User: The target is the chemotaxis histidine kinase CheA from Rhodobacterales, possibly a single domain of it.

Target sequence: MIEHQKDLSYDDRIAQVRKRFIHTLKDRLDDVLNVVQGEPESSGGETHVRKVHRLLHDMSGNAAMLELDTIEQIVRKGVDIAEHVDTTGADLTQTQITALEAIIQDAHAAAAQLREHYSTL

Starting nanobody, numbered sequentially along the chain: QVQLVESGGGLVQAEGSLRLSCLVSGDTSRILIMGWYRQAPGKQREFVARIYLSGSTDYADSVRGRFTISKDNSKKTLYLQMGSLQPEDTAVYYCRLGSVVSYWGQGTQVTVSS

Computed backbone of the complex, before any changes:
């Protein structure tokens, strides 16, 4: 990128942030999947379910800010599941794990389309 | 390109039922989300129901338990089964498909009389 483009508008800066976020989506989704499929115990004062909720909520918030509606809606479904379970103090059931895995698979499909759509030299 | 045609709207008495259809033409291989929205006179368009590629569903609280979204991939058709209809369900109903971009139908009128 040349220096001239960095002097451009707020919209150009948002476009660069959007491309960087899209680049991170696969790794973010892989991380969430690992937590969903991992052991229910966690360290560092954060429960397994709370970590799933936090990771999905962060991703949903970034997607919303960057106006990536489809992936935001997909990830938001996962946020709602994790938030519900977290507020009850329970662990994820197998049905909830399966639902989250399906949502993550859908989000991966959305992320791949975004990488294709926003690819550059 | 993807095109959407809604049908199944009409006039129905309160407590009645209707089934809306959305026929999808074109390449649907990249569609990740399908849904229904509605707009009553003088109101903003609001979410009604959504179905994901995985088959998971979401509903607005106002329709949960009364409406059912479904799809038939072989017919390239999205459905909204509406039961226990009330006058406040009166609106133009729109089909929406989501990929990187959104596709919208032209809408079908549903009118629920008391």
């Amino acid at each position: 990128m040349i220096e001239h483009q960095k002097d451009l508008s707020y919209d150009d800066r948002i476009a660069q942030v959007r491309k960087r976020f899209i680049h991170t989506l696969k790794d973010r989704l892989d991380d969430v999947l690992n937590v969903v499929q991992g052991e229910p115990e966690s360290s560092g004062g954060e429960t397994h379910v709370r970590k799933v909720h936090r990771l999905l909520h962060d991703m949903s918030g970034n997607a919303a800010m960057l106006e990536l509606d489809t992936i935001e809606q997909i990830v938001r479904k996962g946020v709602d599941i994790a938030e519900h379970v977290d507020t009850t103090g329970a662990d994820l059931t197998q049905t909830q794990i399966t639902a989250l895995e399906a949502i993550i698979q859908d989000a991966h499909a959305a992320a791949a389309q975004l990488r294709e759509h926003y690819s550059t030299l | 390109q993807v095109q959407l045609v809604e049908s199944g709207g009409g006039l129905v008495q309160a407590e009645g039922s209707l089934r809306l259809s959305c026929l999808v033409s074109g390449d649907t291989s990249r569609i990740l989300i399908m849904g229904w929205y509605r707009q009553a006179p003088g109101k903003q368009r609001e979410f009604v129901a959504r179905i994901y590629l995985s088959g998971s569903t979401d509903y607005a609280d106002s329709v949960r338990g009364r409406f059912t979204i479904s799809k038939d991939n072989s017919k390239k058709t999205l459905y909204l089964q509406m039961g226990s209809l009330q006058p406040e369900d009166t609106a133009v109903y729109y089909c929406r498909l989501g990929s990187v971009v959104s596709y919208w139908g032209q809408g079908t009128q549903v009118t629920v009389s008391s």

Expert: All structures and outcomes here are computed predictions for the binding interface, not measurements.

User: Round 1 is Leu32→Asn in the binder's CDR1. The leucine packs against the target's Thr70, Ala109, Ala110 and Gln113. What happens?

Expert: Predicted affinity is lower, so the starting design remains the current lead. Asn32 keeps Thr70 and Ala110 but loses the other two. A polar amide is probably a poor match for this largely nonpolar patch between target helices.

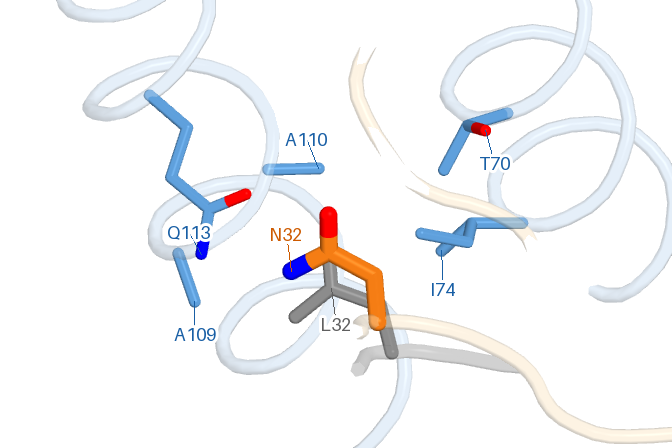
Leu32→Asn beside the target's Thr70, Ile74, Ala109, Ala110 and Gln113, with the old side chain gray, the new one orange and target residues blue. Here and below, any dashes link polar atoms that lie close in one sampled model; the discussion ignores those that don't recur across predictions.

User: Round 2 is Thr57→Trp in CDR2, where the threonine's backbone hydrogen-bonds to the target's Lys77. How does it fare?

Expert: Predicted binding is improved, and this becomes the current lead. The backbone bond persists, and the binder's Tyr52 now also packs on the target's Ile103. The tryptophan ring makes no target contact itself, so any benefit may be indirect, perhaps through the way the loop sits.

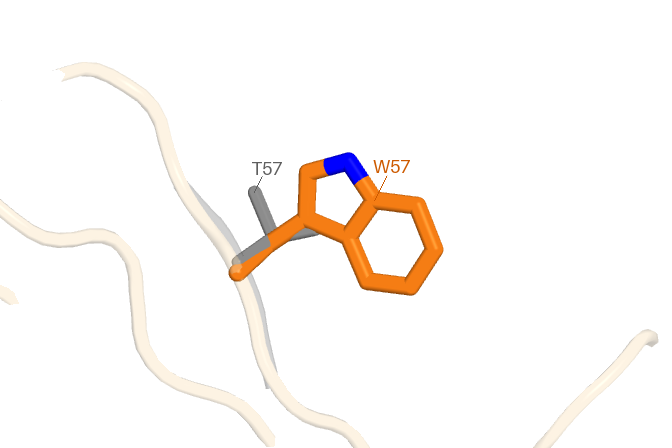
Thr57→Trp, with no target residue near enough to be drawn.

User: Round 3 tries Arg30→Lys in CDR1. The arginine forms a salt bridge with the target's Glu116, packs on Gln113 and hydrogen-bonds to it through its own backbone.

Expert: Predicted binding is essentially unchanged, and the lead keeps arginine. Lysine reproduces all three interactions, suggesting that either long, positive side chain can serve here.

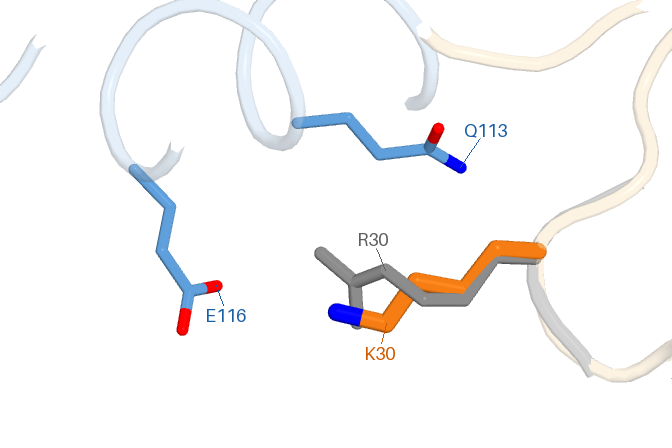
Arg30→Lys with the target's Gln113 and Glu116.

User: What about round 4, Asp58→Tyr in CDR2? The aspartate lies against the target's Lys77 and forms a salt bridge with it.

Expert: This is predicted to diminish binding sharply, so Asp58 stays. Tyrosine hydrogen-bonds to the target's Asp80 but gives up Lys77, and the binder's Leu32, Tyr52 and Ser54 each lose a nonpolar contact. The new bond probably cannot make up for the missing charge pair and looser packing.

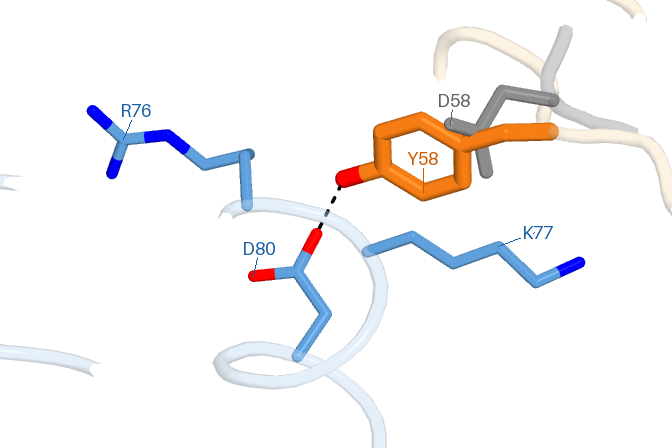
Asp58→Tyr near the target's Arg76, Lys77 and Asp80.

User: Round 5 is Leu53→Gly, also in CDR2. This leucine only grazes the target's Asp106.

Expert: Predicted affinity is far lower, and the substitution is dropped. The variant cannot be placed reliably on the target, so its contacts are unknown. Glycine may make the loop too flexible, a cost that would not depend on direct contact.

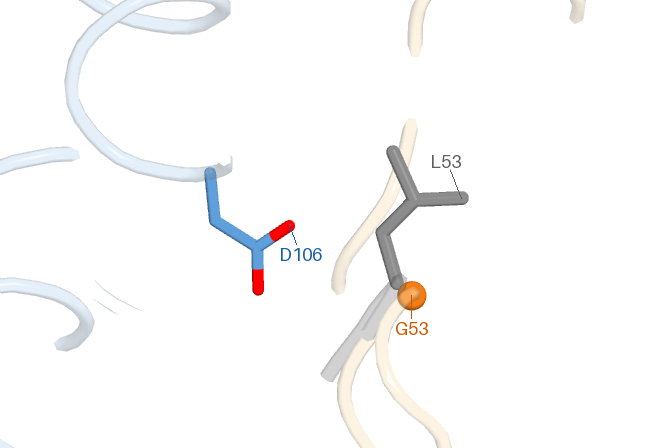
Leu53→Gly, laid onto the earlier design's pose, with the target's Asp106.

User: In round 6, Ile33→Met changes a CDR1 residue that packs on the target's Thr70, Gln73 and Ile74. What is the effect?

Expert: Predicted binding is greatly reduced, and the current lead stands. Met33 keeps Thr70 and Gln73 but loses Ile74. The binder's Leu32 also loses Ile74, which it touches in the lead, and Tyr52 loses both Ile103 and its hydrogen bond to the Gln73 backbone. A longer, unbranched chain seems to fit this spot badly and unsettle its neighbors.

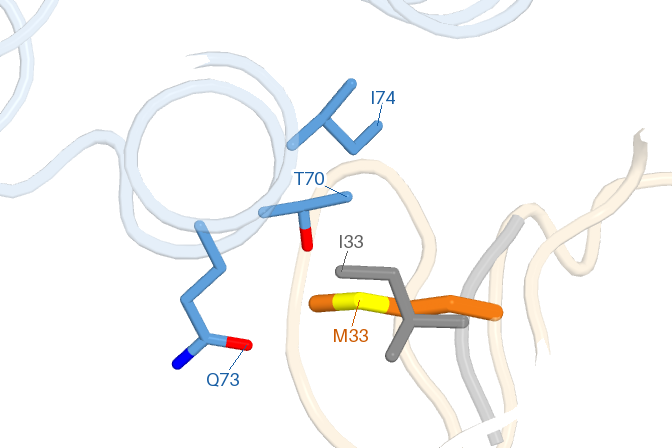
Ile33→Met against the target's Thr70, Gln73 and Ile74.

User: Round 7 returns to the binder's Leu53 and its slight contact with the target's Asp106, with Leu53→Asn.

Expert: There is little difference in predicted affinity, so leucine is retained. Asn53 hydrogen-bonds to Asp106 and the binder's Ser56 gains the target's Lys77, while Leu32 loses Gln113. Since a polar residue is tolerated, the glycine result more likely reflects loop shape than lost hydrophobicity.

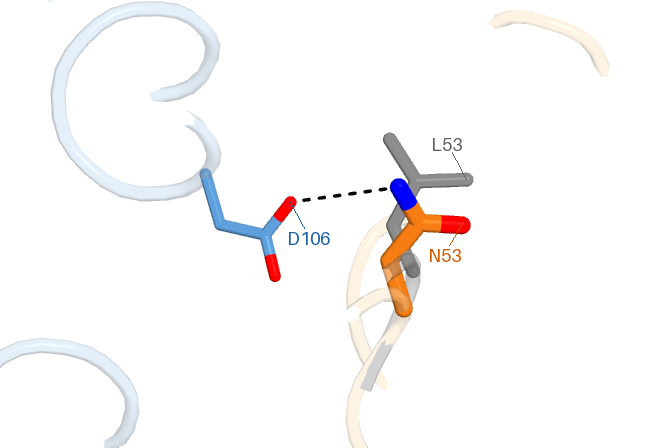
Leu53→Asn beside the target's Asp106.

User: Round 8 is Ile33→Leu, replacing the isoleucine that rests on the target's Thr70, Gln73 and Ile74.

Expert: Predicted binding holds about steady, and Ile33 remains. Leucine loses Gln73 but keeps Thr70 and, unlike methionine, Ile74. Elsewhere the binder's Arg50 gains a hydrogen bond to Gln73, and Leu32 loses Ile74. The position appears to suit a compact, branched hydrophobic residue that reaches Ile74.

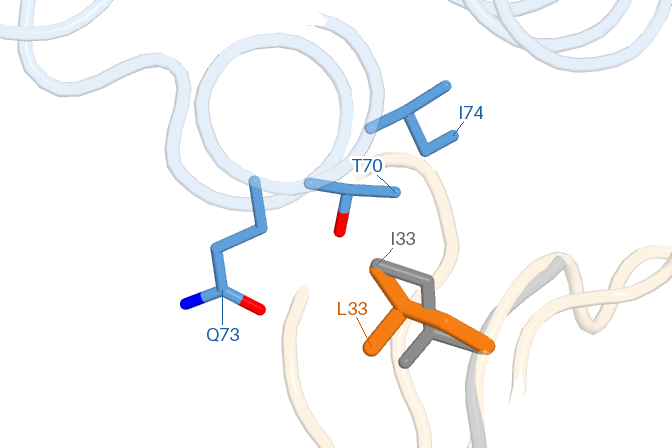
Ile33→Leu with the target's Thr70, Gln73 and Ile74.

User: And round 9, Leu53→Ile, where the leucine just brushes the target's Asp106?

Expert: Predicted affinity is about the same, leaving the lead as it is. Isoleucine makes equally little contact with Asp106, and the binder's Val100 picks up the target's Leu114. Among the residues tried at 53, having a side chain seems to matter more than which one it is.

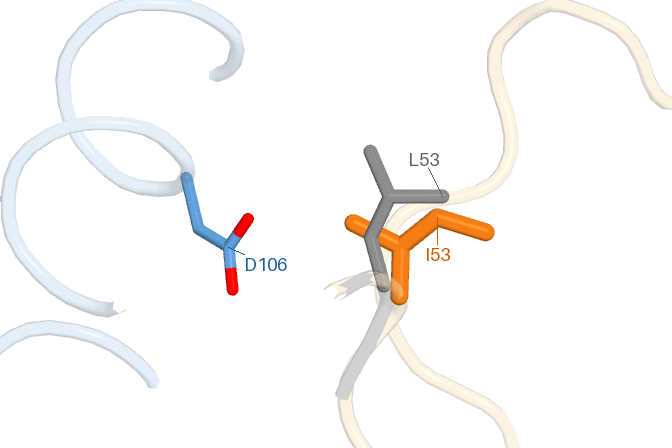
Leu53→Ile next to the target's Asp106.

User: Round 10 is Leu32→Pro. In the current lead, this leucine touches the target's Thr70, Ile74, Ala109, Ala110 and Gln113.

Expert: The substitution is predicted to diminish binding severely and is not kept. Proline loses Ile74 and Ala109. The binder's Ser99 gains a hydrogen bond to Gln113, but Arg30 stops packing there, and Tyr52 loses its Gln73 bond and Ile103 contact. The short ring probably underfills the patch and may also distort CDR1.

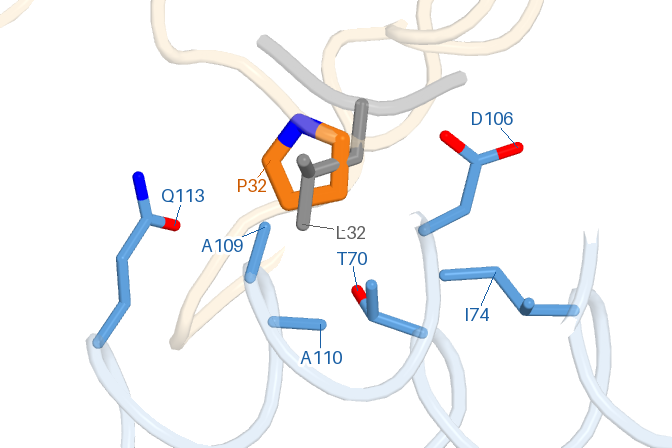
Leu32→Pro among the target's Thr70, Ile74, Asp106, Ala109, Ala110 and Gln113.

User: Round 11 makes Ile33→Arg, again at the residue packed on the target's Thr70, Gln73 and Ile74. What follows?

Expert: Predicted binding is drastically reduced, so isoleucine stays. No trustworthy binding arrangement emerges, which leaves the explanation uncertain. A long, charged side chain plausibly cannot fit where compact hydrophobic ones do.

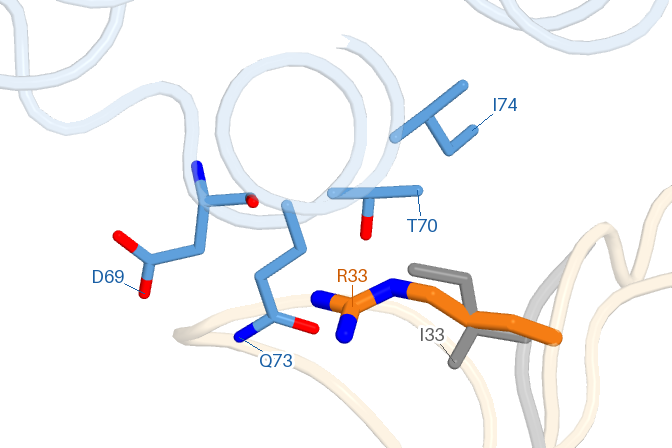
Ile33→Arg, superimposed on the earlier design's pose, with the target's Asp69, Thr70, Gln73 and Ile74.

User: Round 12 is Tyr52→Phe in CDR2. The tyrosine hydrogen-bonds to the backbone of the target's Gln73 and packs on Ile74, Lys77 and Ile103.

Expert: Predicted affinity is higher, making this the current lead, with Trp57 carried along. Phe52 packs on Gln73, Ile74 and Lys77, without the hydrogen bond or the Ile103 contact. The binder's Arg96 trades its Gln73 hydrogen bond for a salt bridge with the target's Asp69, while Arg50 gains a bond to Gln73 and Ser56 touches Lys77. Removing the hydroxyl may let the ring settle better against the helix.

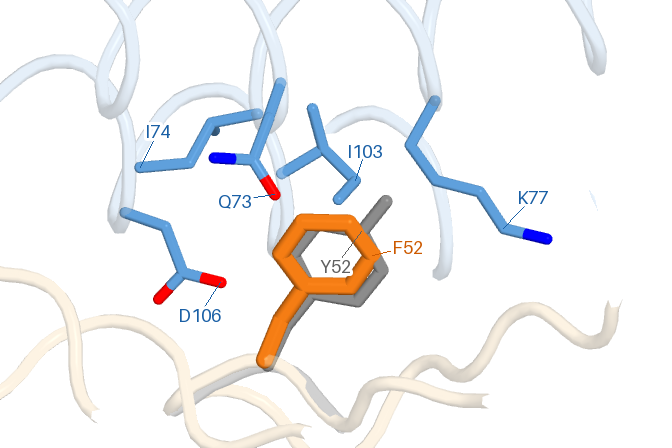
Tyr52→Phe with the target's Gln73, Ile74, Lys77, Ile103 and Asp106.

User: Round 13 tries Ser56→Thr in CDR2, where the serine now lies against the target's Lys77.

Expert: Predicted binding is effectively unchanged, and the lead keeps serine. Threonine holds Lys77 and adds Ile103, while the binder's Leu32 loses Ile74. There seems to be room for an extra methyl group, with no net benefit.

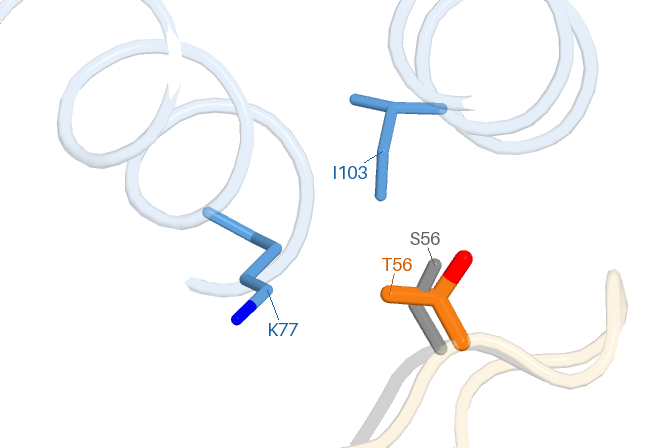
Ser56→Thr near the target's Lys77 and Ile103.

User: Round 14 is Ser99→Ala in the binder's CDR3. The serine's backbone hydrogen-bonds to the target's Thr70. How does that go?

Expert: Predicted affinity drops, so Ser99 is retained. Alanine preserves the Thr70 bond, but the neighboring binder residue Val100 loses its backbone hydrogen bond to the target's Gln113 and merely packs against it. The serine hydroxyl may help hold CDR3 in shape for that bond.

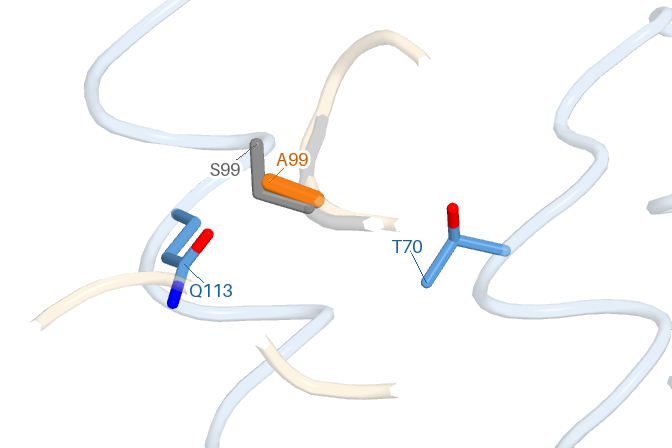
Ser99→Ala with the target's Thr70 and Gln113.

User: For round 15, Leu32→Met replaces the leucine spanning the target's Thr70, Ile74, Ala109, Ala110 and Gln113.

Expert: Predicted binding is reduced, and the current lead is unaffected. Methionine loses Ile74 and Gln113, and the binder's Val100 again swaps its Gln113 hydrogen bond for packing. Together with asparagine and proline, this suggests that the patch needs leucine's shape as well as its hydrophobicity.

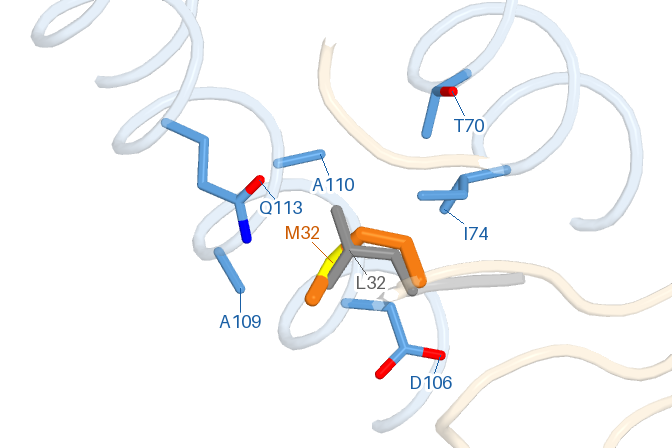
Leu32→Met beside the target's Thr70, Ile74, Asp106, Ala109, Ala110 and Gln113.

User: Round 16 is Ser56→Arg, at the serine touching the target's Lys77. What does it do?

Expert: It is predicted to diminish binding substantially and is set aside. Arg56 leaves Lys77 for the target's Ala99 and Ala102. The binder's Arg50 and Phe52 stop packing on Gln73, and Leu32 loses Ile74. Since threonine is tolerated, the likely trouble is arginine's bulk or its positive charge near Lys77.

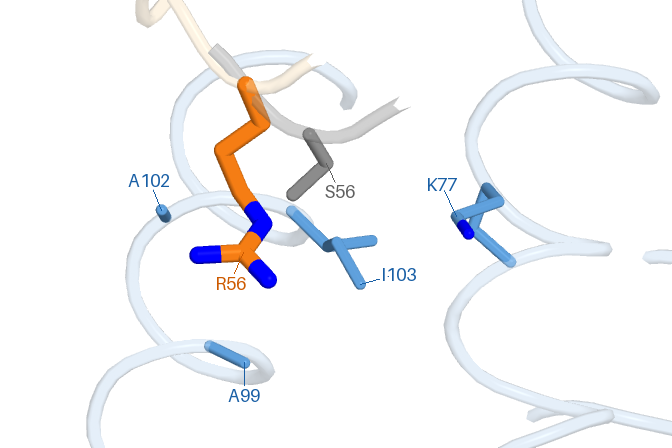
Ser56→Arg with the target's Lys77, Ala99, Ala102 and Ile103.

User: Round 17 makes Phe52→Leu. The ring currently packs on the target's Gln73, Ile74 and Lys77.

Expert: Predicted affinity is much lower, so phenylalanine stays. Leucine only skims Ile74, Lys77 and Asp106. The binder's Leu32 also loses Ile74, Ser56 loses Lys77, and Val100 loses its Gln113 bond. An aromatic ring's size and flat face are probably needed to fill this space.

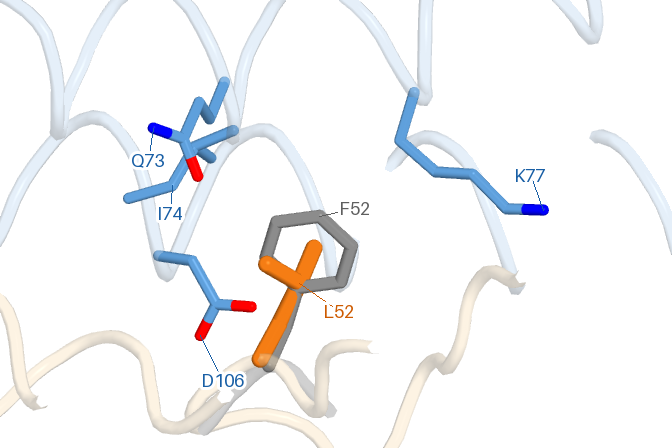
Phe52→Leu near the target's Gln73, Ile74, Lys77 and Asp106.

User: Round 18 is Val101→His in CDR3, where the valine hardly reaches the target's His117.

Expert: Predicted binding shows no real change, and valine is kept. Histidine is just as marginal a contact for His117, and the binder's Ser56 loses Lys77. This position probably lies too far toward the edge of the interface to contribute much.

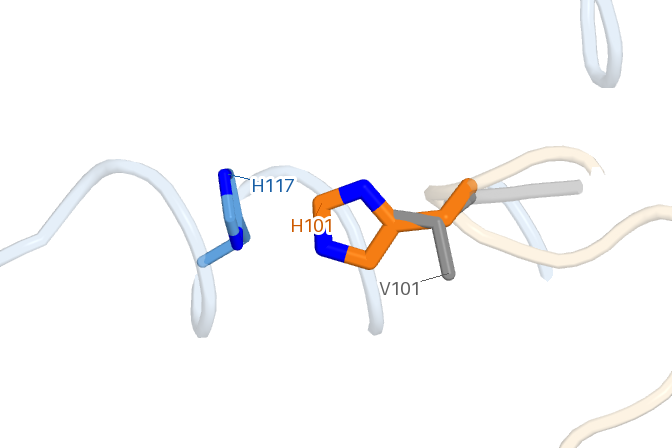
Val101→His beside the target's His117.

User: Round 19 is Gly98→Asp in CDR3. The glycine makes only faint contact with the target's Thr70.

Expert: This is predicted to boost binding, and it becomes the current lead. Asp98 sits close to the target's Asp69, a normally unfavorable pairing of like charges, and the binder's Leu32 loses Ile74. The contacts do not explain the gain, though replacing glycine might steady the loop.

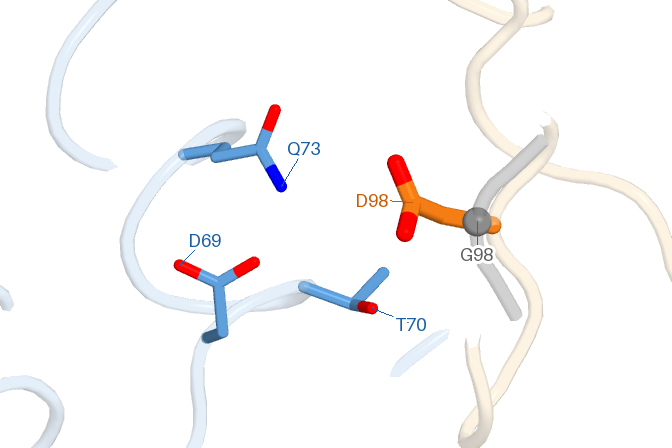
Gly98→Asp with the target's Asp69, Thr70 and Gln73.

User: Which design is best overall?

Expert: The one carrying Thr57→Trp/Tyr52→Phe/Gly98→Asp. Its predicted affinity is far higher than that of the starting nanobody, and its interface is modelled with confidence.

Final sequence: QVQLVESGGGLVQAEGSLRLSCLVSGDTSRILIMGWYRQAPGKQREFVARIFLSGSWDYADSVRGRFTISKDNSKKTLYLQMGSLQPEDTAVYYCRLDSVVSYWGQGTQVTVSS

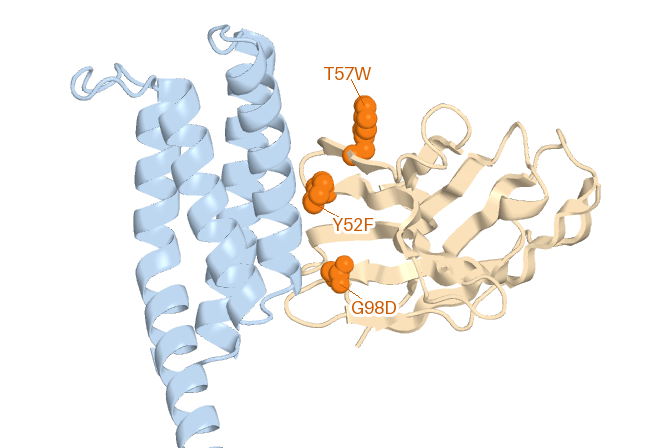
The whole final complex, with the target pale blue, the binder pale orange and the side chains that differ from the start as orange spheres.

User: What does this target want from a binder?

Expert: The predictions favor close nonpolar packing on its helices, especially around Thr70, Ile74, Ala109 and Ala110. On the binder, that means leucine at 32, isoleucine or leucine at 33, and an aromatic ring at 52, with phenylalanine preferred to tyrosine.

Polar contacts surround this core. Arginine or lysine at binder position 30 pairs with the target's Glu116, and Arg96 pairs with Asp69. The binder's Arg50 and Ser54 hydrogen-bond to Gln73 and Asp106 respectively, though Arg50, Ser54 and Arg96 are untested by substitution. Serine is favored over alanine at 99, and a small residue at 56. Aspartate is strongly favored over tyrosine at 58, although in the final model it lies near the target's Asp80 and no longer bridges to Lys77. Trp57 and Asp98 improve predicted binding without a clear direct explanation.

Binder position 101 accepts histidine, and 53 accepts asparagine or isoleucine. The predictions argue against glycine at 53, asparagine, proline or methionine at 32, methionine or arginine at 33, leucine at 52, and arginine at 56.